How does a small protein grip a surface that mixes oily and polar chemistry? This site on DinB, a damage-inducible protein from Acidobacteriaceae, sets tryptophans, methionines and isoleucines beside histidines, charged side chains and exposed backbone. A binder has to cover the greasy parts without leaving buried polar groups short of partners.

Target sequence: MAAAEKLLPEFDEEFGLARKFLDLVPDGKLTWKPHDKSMELGRLAWHIATFPEWCRDTFAHDTLKMTPEEGESSSREWEHKKRADMLSRFDQTLPEARAKVEQASDADMANHWKMEWAGQVIIDSPRDQVLRKWVFNHLIHHRAQLGVYYRLLGIAVPGSYGPSADEMPG

Starting binder, a 68-residue minibinder: MSYKDMTSEDLRKLVLFLANRMGIDDPEAENRRIGLPDDSMTPEEREAQAELVDEAALEAFLAQFNVR

Here is the predicted structure of the unmutated complex.
Amino acid sequence: MAAAEKLLPEFDEEFGLARKFLDLVPDGKLTWKPHDKSMELGRLAWHIATFPEWCRDTFAHDTLKMTPEEGESSSREWEHKKRADMLSRFDQTLPEARAKVEQASDADMANHWKMEWAGQVIIDSPRDQVLRKWVFNHLIHHRAQLGVYYRLLGIAVPGSYGPSADEMPG
Amino acid sequence: MSYKDMTSEDLRKLVLFLANRMGIDDPEAENRRIGLPDDSMTPEEREAQAELVDEAALEAFLAQFNVR
Repeated sequence: MAAAEKLLPEFDEEFGLARKFLDLVPDGKLTWKPHDKSMELGRLAWHIATFPEWCRDTFAHDTLKMTPEEGESSSREWEHKKRADMLSRFDQTLPEARAKVEQASDADMANHWKMEWAGQVIIDSPRDQVLRKWVFNHLIHHRAQLGVYYRLLGIAVPGSYGPSADEMPG
Repeated sequence: MSYKDMTSEDLRKLVLFLANRMGIDDPEAENRRIGLPDDSMTPEEREAQAELVDEAALEAFLAQFNVR
């Protein structure tokens, strides 16, 4: 079985759960943070919402070329985004990302993915390792983080690998 | 890594971009830890601060993105 084919069940499960979490984002709390050293809820949720796009872009080219201006603009995008914007971005890019994973060969997965910044190569790593660490593991990490934010805000938390306390009978 | 040919401003924007992609809670704190100049500084202060960048910290930060 191709390495990419082994990822599809995980992709469907983990990104499906991410969408379920995003659907609960409270638009009235986007600037709230649980601690002065924590990120805002809106920034965390937007970060999660862009993971399908990030996944797709890891495959779209062997090299992602970024200008500093593009990076700065990207980093501030969350400031004007609400739940509907997050779901829209996620839903529009999700099927594109899934198609890229499904079509990837073992050679694609072993080949290096690169990011250039201001004309200089900054990232140069095997694609499968970028996907594992910076897409799949990272999505799971931040989804768990979002669950803790929801608990603190009194929002029912969806289960990920079993029911949450909010999903128990009674 | 070829970051040594970048201006301090391009490096500052890179660190902020990568810190945001890592989901680091306070990306500006990463820039301060590394010692990159920021917007609040005068041109003279930025030039002086650029001489004080902790290049080992910058290299360590950037290396985290390259996985095996």

All structures and binding outcomes here are computed, not measured. Each step makes one or more replacements in the reference, the best binder so far.

## Step 1: position 16

Q: What's the verdict on p.Leu16Val?

A: Neutral, with predicted binding unchanged. In the binder's first helix, leucine and the shorter valine both only graze target Ser75, so there seems little to lose. The starting design remains the reference.

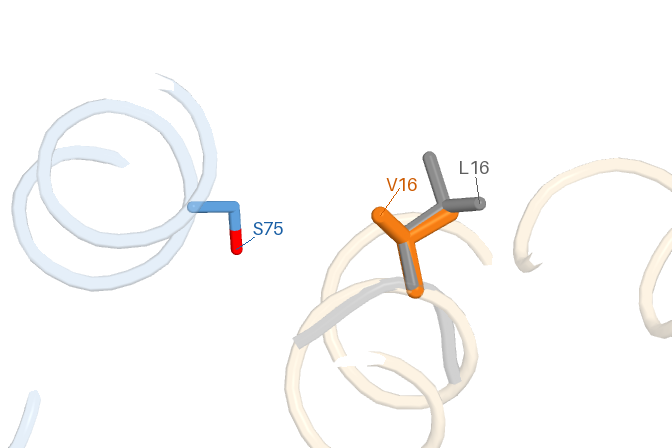
p.Leu16Val near target Ser75, with the old side chain gray, the new one orange and target residues blue. The close-ups each come from a single predicted structure, whose polar contacts are dashed; the text goes by what most predictions agree on, which may be fewer bonds.

## Step 2: positions 10 and 16

Q: Does p.Asp10Glu + p.Leu16Val make the binder less sticky?

A: No, it is predicted to be about equally sticky. The longer glutamate, also in the first helix, keeps aspartate's contact with target Pro68 and backbone hydrogen bond to Trp117, and reaches Ala118 too. That extra touch brings no evident benefit, and neither replacement is kept.

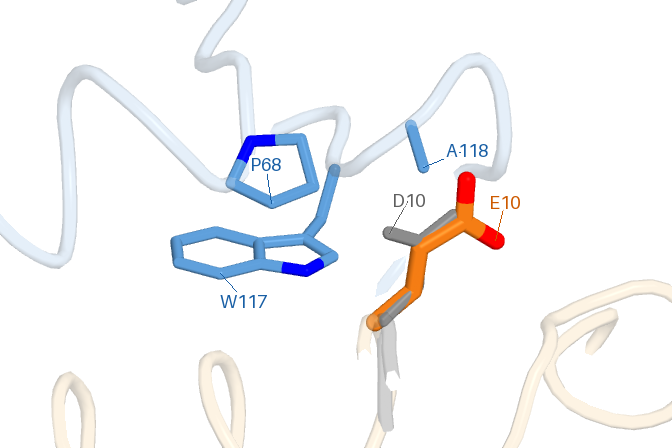
p.Asp10Glu with target Pro68, Trp117 and Ala118.

## Step 3: position 18

Q: Which binds more tightly, the p.Leu18Ile variant or the reference?

A: The variant, by a large predicted margin. Leucine only skims target Met115, Ile122 and Ile123, whereas isoleucine rests against Ile122. Along the same helix, binder Lys13, Arg21 and Met22 gain contacts with target Trp117, Met115 and Trp54 respectively, though binder Met6 and Asp10 lose some. Branching nearer the backbone may seat the helix better on this oily patch. The variant becomes the reference.

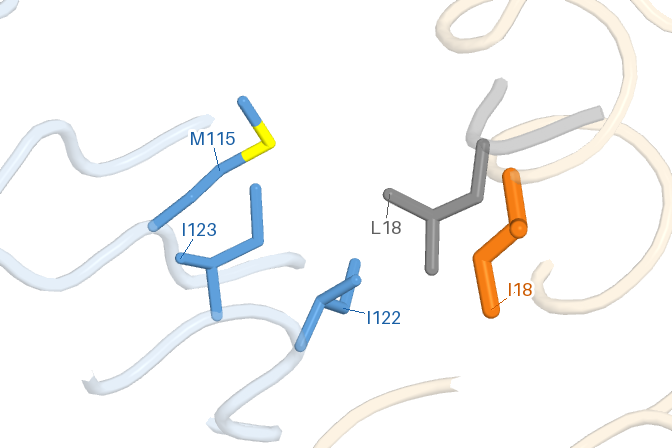
p.Leu18Ile with target Met115, Ile122 and Ile123.

## Step 4: positions 13 and 22

Q: What does p.Lys13Trp + p.Met22Leu do to affinity?

A: It lowers predicted affinity sharply. In the reference, binder Lys13 lies against target Trp117, and binder Met22 against target Trp54, Ile123 and Trp134. The variant cannot be placed reliably on the target, so there are no new contacts to interpret. Both replacements are dropped.

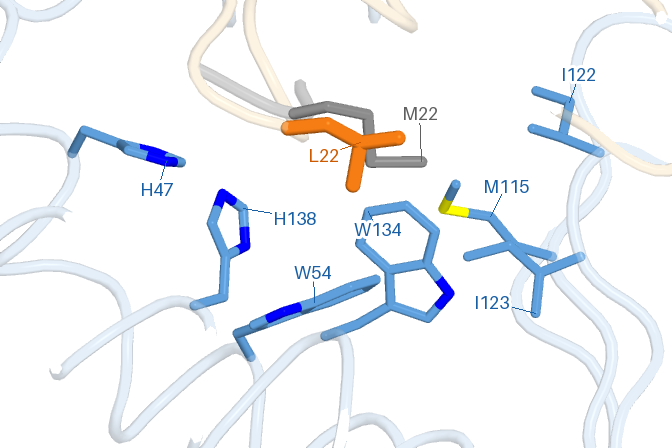
p.Met22Leu with target residues including Trp54, Ile123, Trp134 and His138.

## Step 5: positions 8 and 22

Q: How should we judge p.Ser8Pro + p.Met22Phe?

A: Neutral; modelled binding stays level. Binder position 8 has no lasting target contact either way. At the far end of that helix, phenylalanine keeps methionine's partners and also lies against target Met115, Ile122 and His138. The ring evidently fits, but the reference stands.

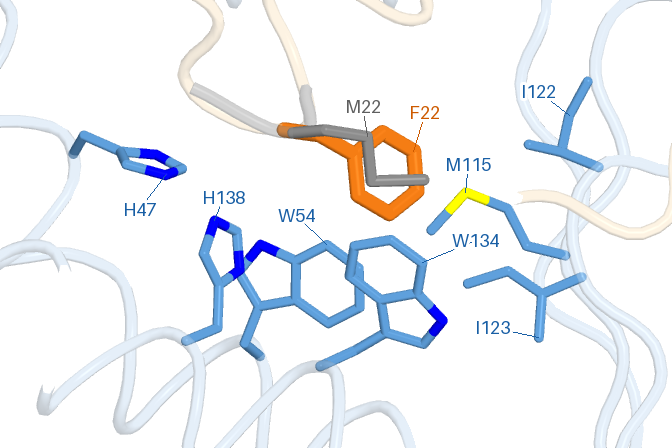
p.Met22Phe with target residues including Trp54, Met115, Ile122 and His138.

## Step 6: positions 3 and 14

Q: With p.Tyr3Met + p.Leu14Phe, does the binder become less sticky?

A: Yes, less sticky in the prediction. Met3, in the binder's opening loop, gains packing against target Trp117 and Gln120. In the helix, Phe14 keeps leucine's contact with Trp117 but loses Gln120, while binder Lys13 and Phe17 both leave Trp117. The newcomers may displace useful neighbours, though neither can be blamed alone. The pair is discarded.

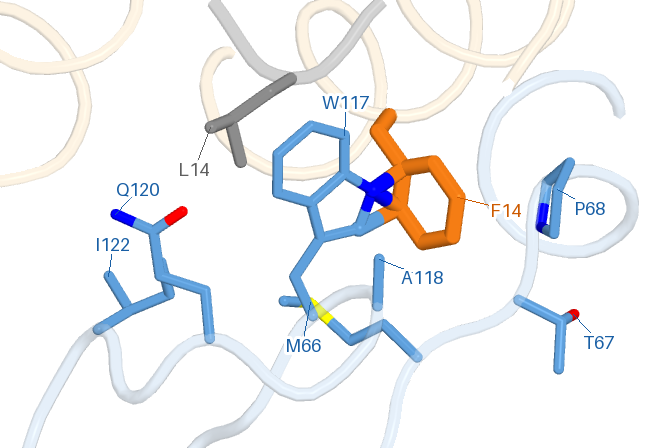
p.Leu14Phe with target residues including Trp117, Gln120 and Ile122.

## Step 7: position 22

Q: Between p.Met22Phe alone and the reference, which holds tighter?

A: Neither; they look equivalent in the model. The ring again spreads across the target's hydrophobic cluster, and the backbone hydrogen bond to target His138 persists. Touching more residues need not mean a better design, and Met22 stays.

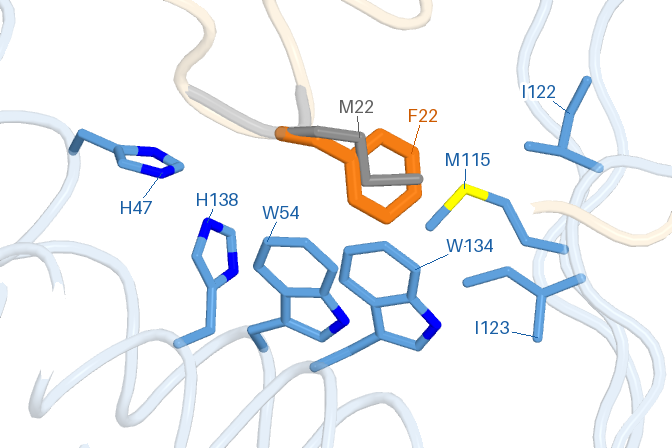
p.Met22Phe with target residues including Trp54, Ile123, Trp134 and His138.

## Step 8: position 28

Q: What does p.Glu28Asp do to affinity?

A: Nothing meaningful; predicted affinity holds steady. This replacement in the binder's second helix preserves the negative charge, and neither side chain steadily meets the target. The reference is unchanged.

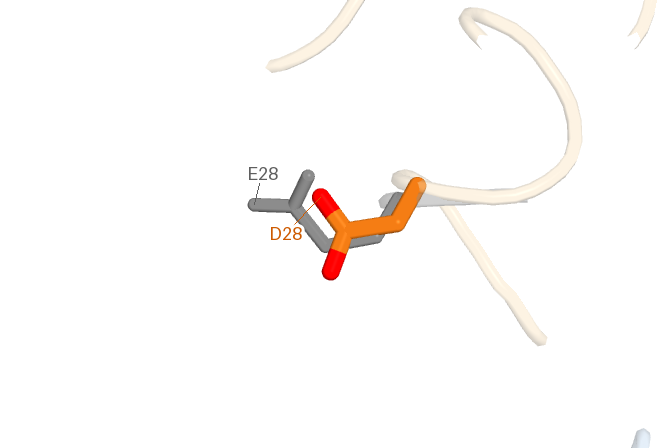
p.Glu28Asp, with no target residue close enough to draw.

## Step 9: position 22

Q: What's the verdict on p.Met22Leu alone?

A: Unfavourable, with weaker predicted binding. Leucine touches target Trp54, Trp134 and His138 but misses Ile123, which methionine and phenylalanine both reach. Its short, forked shape may span the cluster poorly, so it is not kept. The steeper fall in step 4 suggests that binder Trp13 added a cost there.

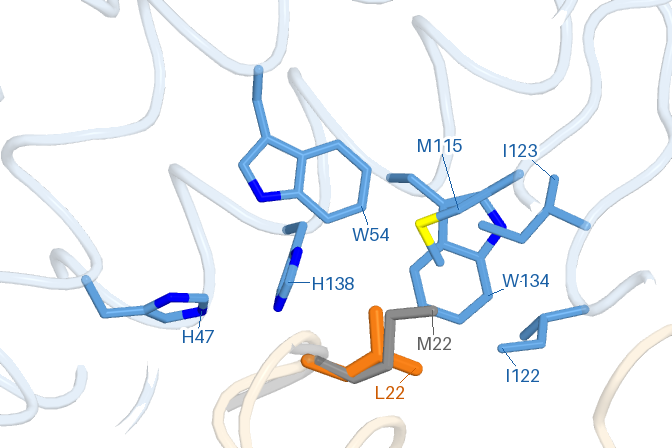
p.Met22Leu with target residues including Trp54, Ile123, Trp134 and His138.

## Step 10: positions 22 and 65

Q: Is the binder less sticky with p.Met22Phe + p.Phe65Val?

A: Yes, far less, according to the model. Phe65, in the binder's fourth helix, lies against target Ile122 and Trp134; valine only brushes Trp134. Neighbouring binder Asn66 also loses hydrogen bonds to the backbone of target Ile122 and Asp124. Since p.Met22Phe alone is neutral, losing the ring at 65 is the likely cause. The reference stays.

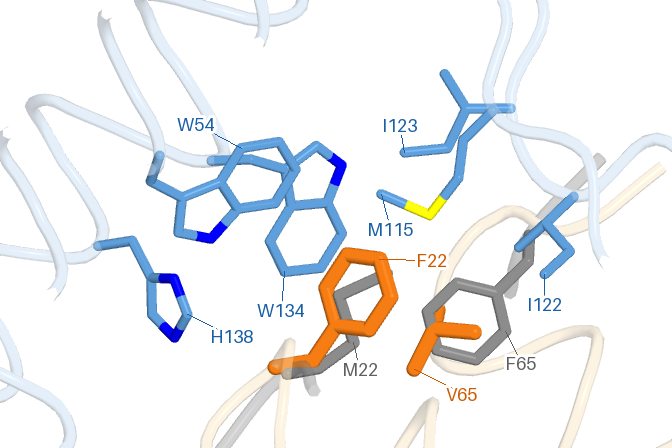
p.Met22Phe + p.Phe65Val with target residues including Trp54, Ile122 and Trp134.

## Step 11: position 67

Q: Compare p.Val67Leu with the reference: which binds more tightly?

A: The reference is predicted to. Valine, in the binder's tail, touches target Gln120 and Ile122. Leucine retains only Ile122, and binder Asn66 loses contact with target Ile123. Compact valine probably lies more neatly along this strand, and it remains.

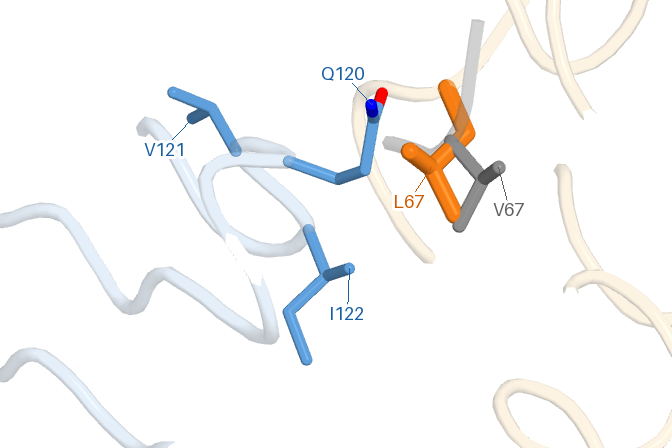
p.Val67Leu with target Gln120, Val121 and Ile122.

## Step 12: positions 10 and 22

Q: How does p.Asp10Glu + p.Met22Phe affect affinity?

A: It raises predicted affinity, and the pair enters the reference. Phe22 adds contacts with target Met115 and Ile122, while Glu10, like aspartate, merely grazes target Trp117. Binder Met1 gains backbone hydrogen bonds to target Ala118 and Gln120, and binder Tyr3 one to Gln120, although binder Asn66 loses its bonds to target Ile122 and Asp124.

Both replacements have appeared in neutral variants, so the benefit may depend on their combination. Glutamate's own contacts do not explain it.

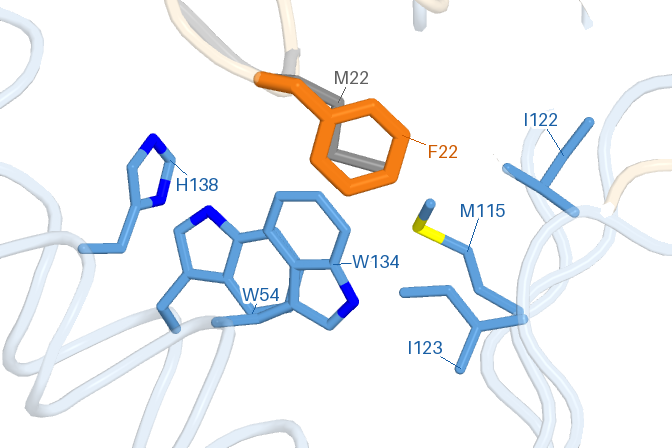
p.Met22Phe with target residues including Trp54, Met115, Ile122 and Trp134.

## Step 13: position 17

Q: What's the verdict on p.Phe17Ala?

A: Unfavourable: computed binding weakens. From the first helix, phenylalanine covers target Met66, Gly71, Met115 and Trp117. Alanine's methyl group only skims Met66, Thr67 and Gly71, and the binder shifts position. The ring appears to anchor the helix, and it is retained.

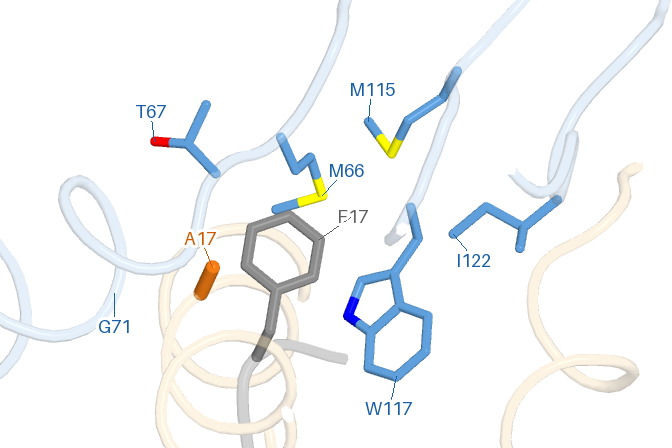
p.Phe17Ala with target residues including Met66, Gly71, Met115 and Trp117.

## Step 14: positions 2 and 25

Q: Does p.Ser2Asn + p.Asp25Tyr leave the binder less sticky?

A: Yes, much less sticky in the prediction. Binder position 2 hardly meets target Gln120 either way. Asp25, in the loop after the first helix, touches target Ser38 and hydrogen-bonds to Gln145. Tyrosine gives up both and leans on target Lys37, keeping the backbone bond to Arg43. Losing a small acid at this polar edge is a plausible cause, though not tested alone. Neither replacement is kept.

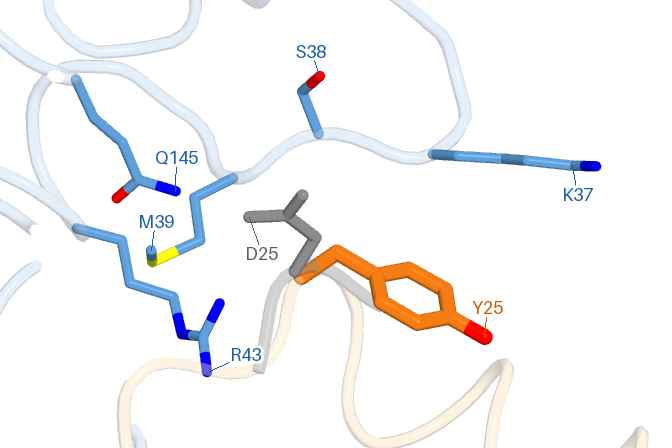
p.Asp25Tyr with target residues including Lys37, Ser38, Arg43 and Gln145.

## Step 15: position 50

Q: Which holds the target more tightly, p.Ala50His or the reference?

A: The reference, in the model, so alanine stays. Neither residue, in the binder's third helix, makes lasting target contact, which leaves the loss unexplained. Bulkier histidine might disturb the binder's own fold.

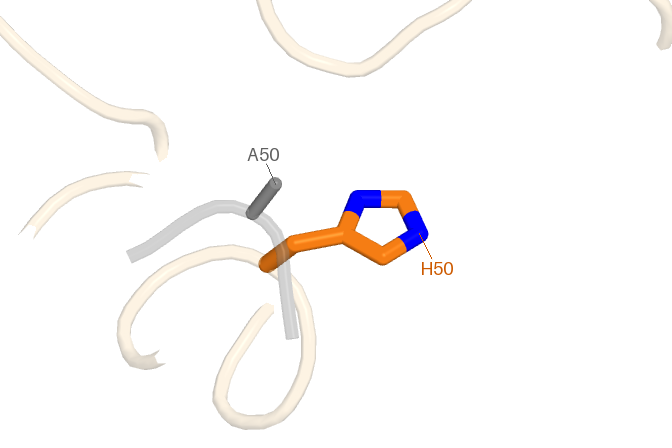
p.Ala50His, with no target residue close enough to draw.

## Step 16: positions 3 and 13

Q: What does p.Tyr3Trp + p.Lys13Gln do to affinity?

A: It lowers predicted affinity. Binder Tyr3 rests on target Gln120 and makes a backbone hydrogen bond with it, whereas tryptophan scarcely touches it. Binder Gln13 still lies against target Trp117 but lacks lysine's charge, which can favour an aromatic face. Either change could matter, and both are dropped.

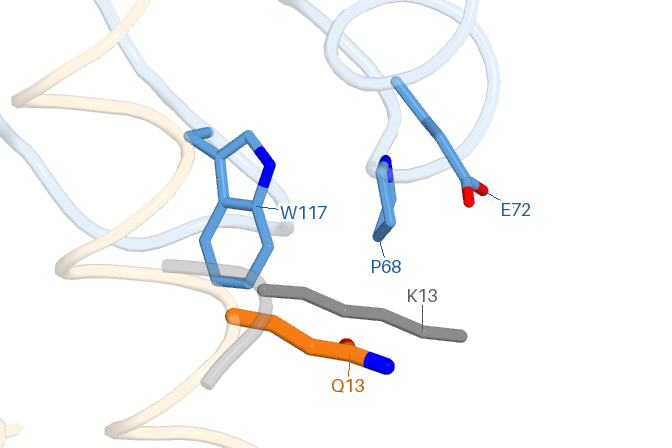
p.Lys13Gln with target Pro68, Glu72 and Trp117.

## Step 17: position 3

Q: How does p.Tyr3Arg fare?

A: Unfavourably, with weaker modelled binding. Arginine only brushes target Gln120, binder Met1 loses both backbone bonds, and binder Val67 leaves Gln120. Tyrosine may help hold the binder's two ends against this part of the target, and it stays.

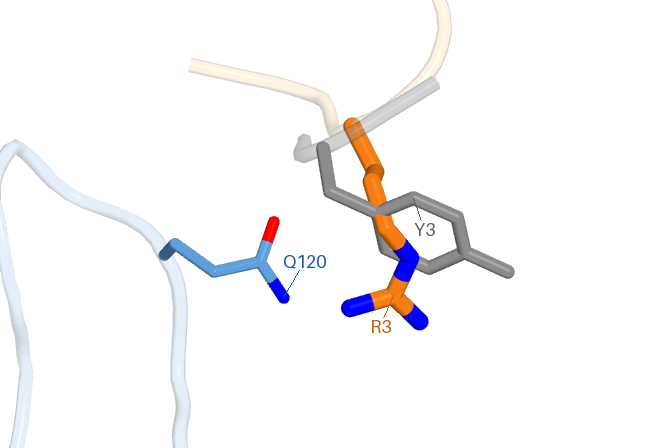
p.Tyr3Arg with target Gln120.

## Step 18: positions 1 and 21

Q: With p.Met1Ala + p.Arg21His, is the binder less sticky?

A: Yes, it is expected to be. Binder Ala1 lacks methionine's backbone bonds to target Ala118 and Gln120. Alanine has the same backbone groups, so this suggests a repositioned chain end. In the first helix, His21 keeps arginine's contacts with target Trp54 and Met115. The two effects cannot be separated, and the reference stands.

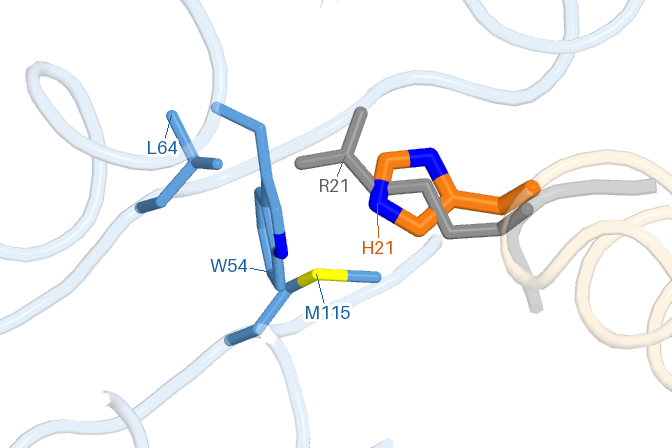
p.Arg21His with target Trp54, Leu64 and Met115.

## Step 19: positions 21 and 30

Q: Compare p.Arg21Lys + p.Glu30Leu with the reference: which binds more tightly?

A: The reference is predicted to, so both replacements are dropped. Binder Lys21 still meets target Trp54 and Met115, position 30 in the second helix stays clear of the target, and binder Met1 loses its backbone bonds. Arginine's flat, charged tip may suit tryptophan better than lysine or histidine does, but neither is tested alone.

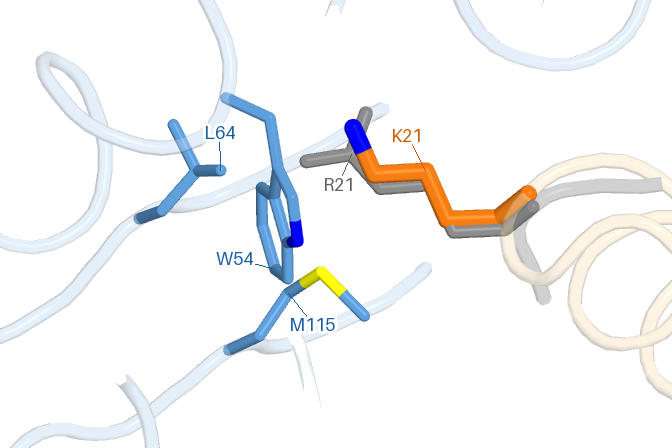
p.Arg21Lys with target Trp54, Leu64 and Met115.

## What the target asks of a binder

The best design comes from step 12 and carries p.Asp10Glu + p.Leu18Ile + p.Met22Phe. It is predicted to bind far better than the start, with a confidently modelled interface.

Final binder: MSYKDMTSEELRKLVLFIANRFGIDDPEAENRRIGLPDDSMTPEEREAQAELVDEAALEAFLAQFNVR

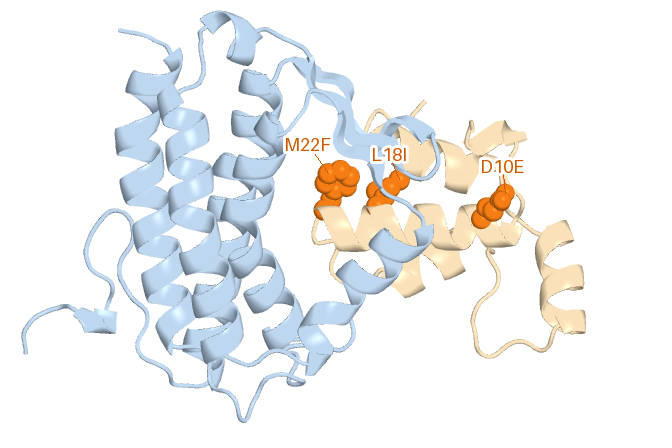
The whole final complex, with the target pale blue, the binder pale orange and side chains that differ from the start as orange spheres.

The predictions favour a first helix whose hydrophobic side chains closely match the target's strands and tryptophans. They favour binder Phe17 over target Met115 and Trp117, binder Ile18 against target Ile122, and a far-reaching side chain at binder position 22 spanning target Trp54, Ile123 and Trp134, best as phenylalanine paired with binder Glu10. Near the binder's ends, they favour Phe65 on target Trp134, with Tyr3 and compact Val67 beside target Gln120.

Evidence from paired replacements, which is less certain, supports keeping the binder's small acidic Asp25 by target Gln145, Arg21 on target Trp54, Lys13 and Leu14 on target Trp117, and Met1 along the target's backbone.

The predictions argue against shrinking the binder's rings at 17 and 65, placing leucine at 22 or 67, or putting arginine at 3. They also caution against assuming that extra contacts always help, or that a position away from the target is free to change.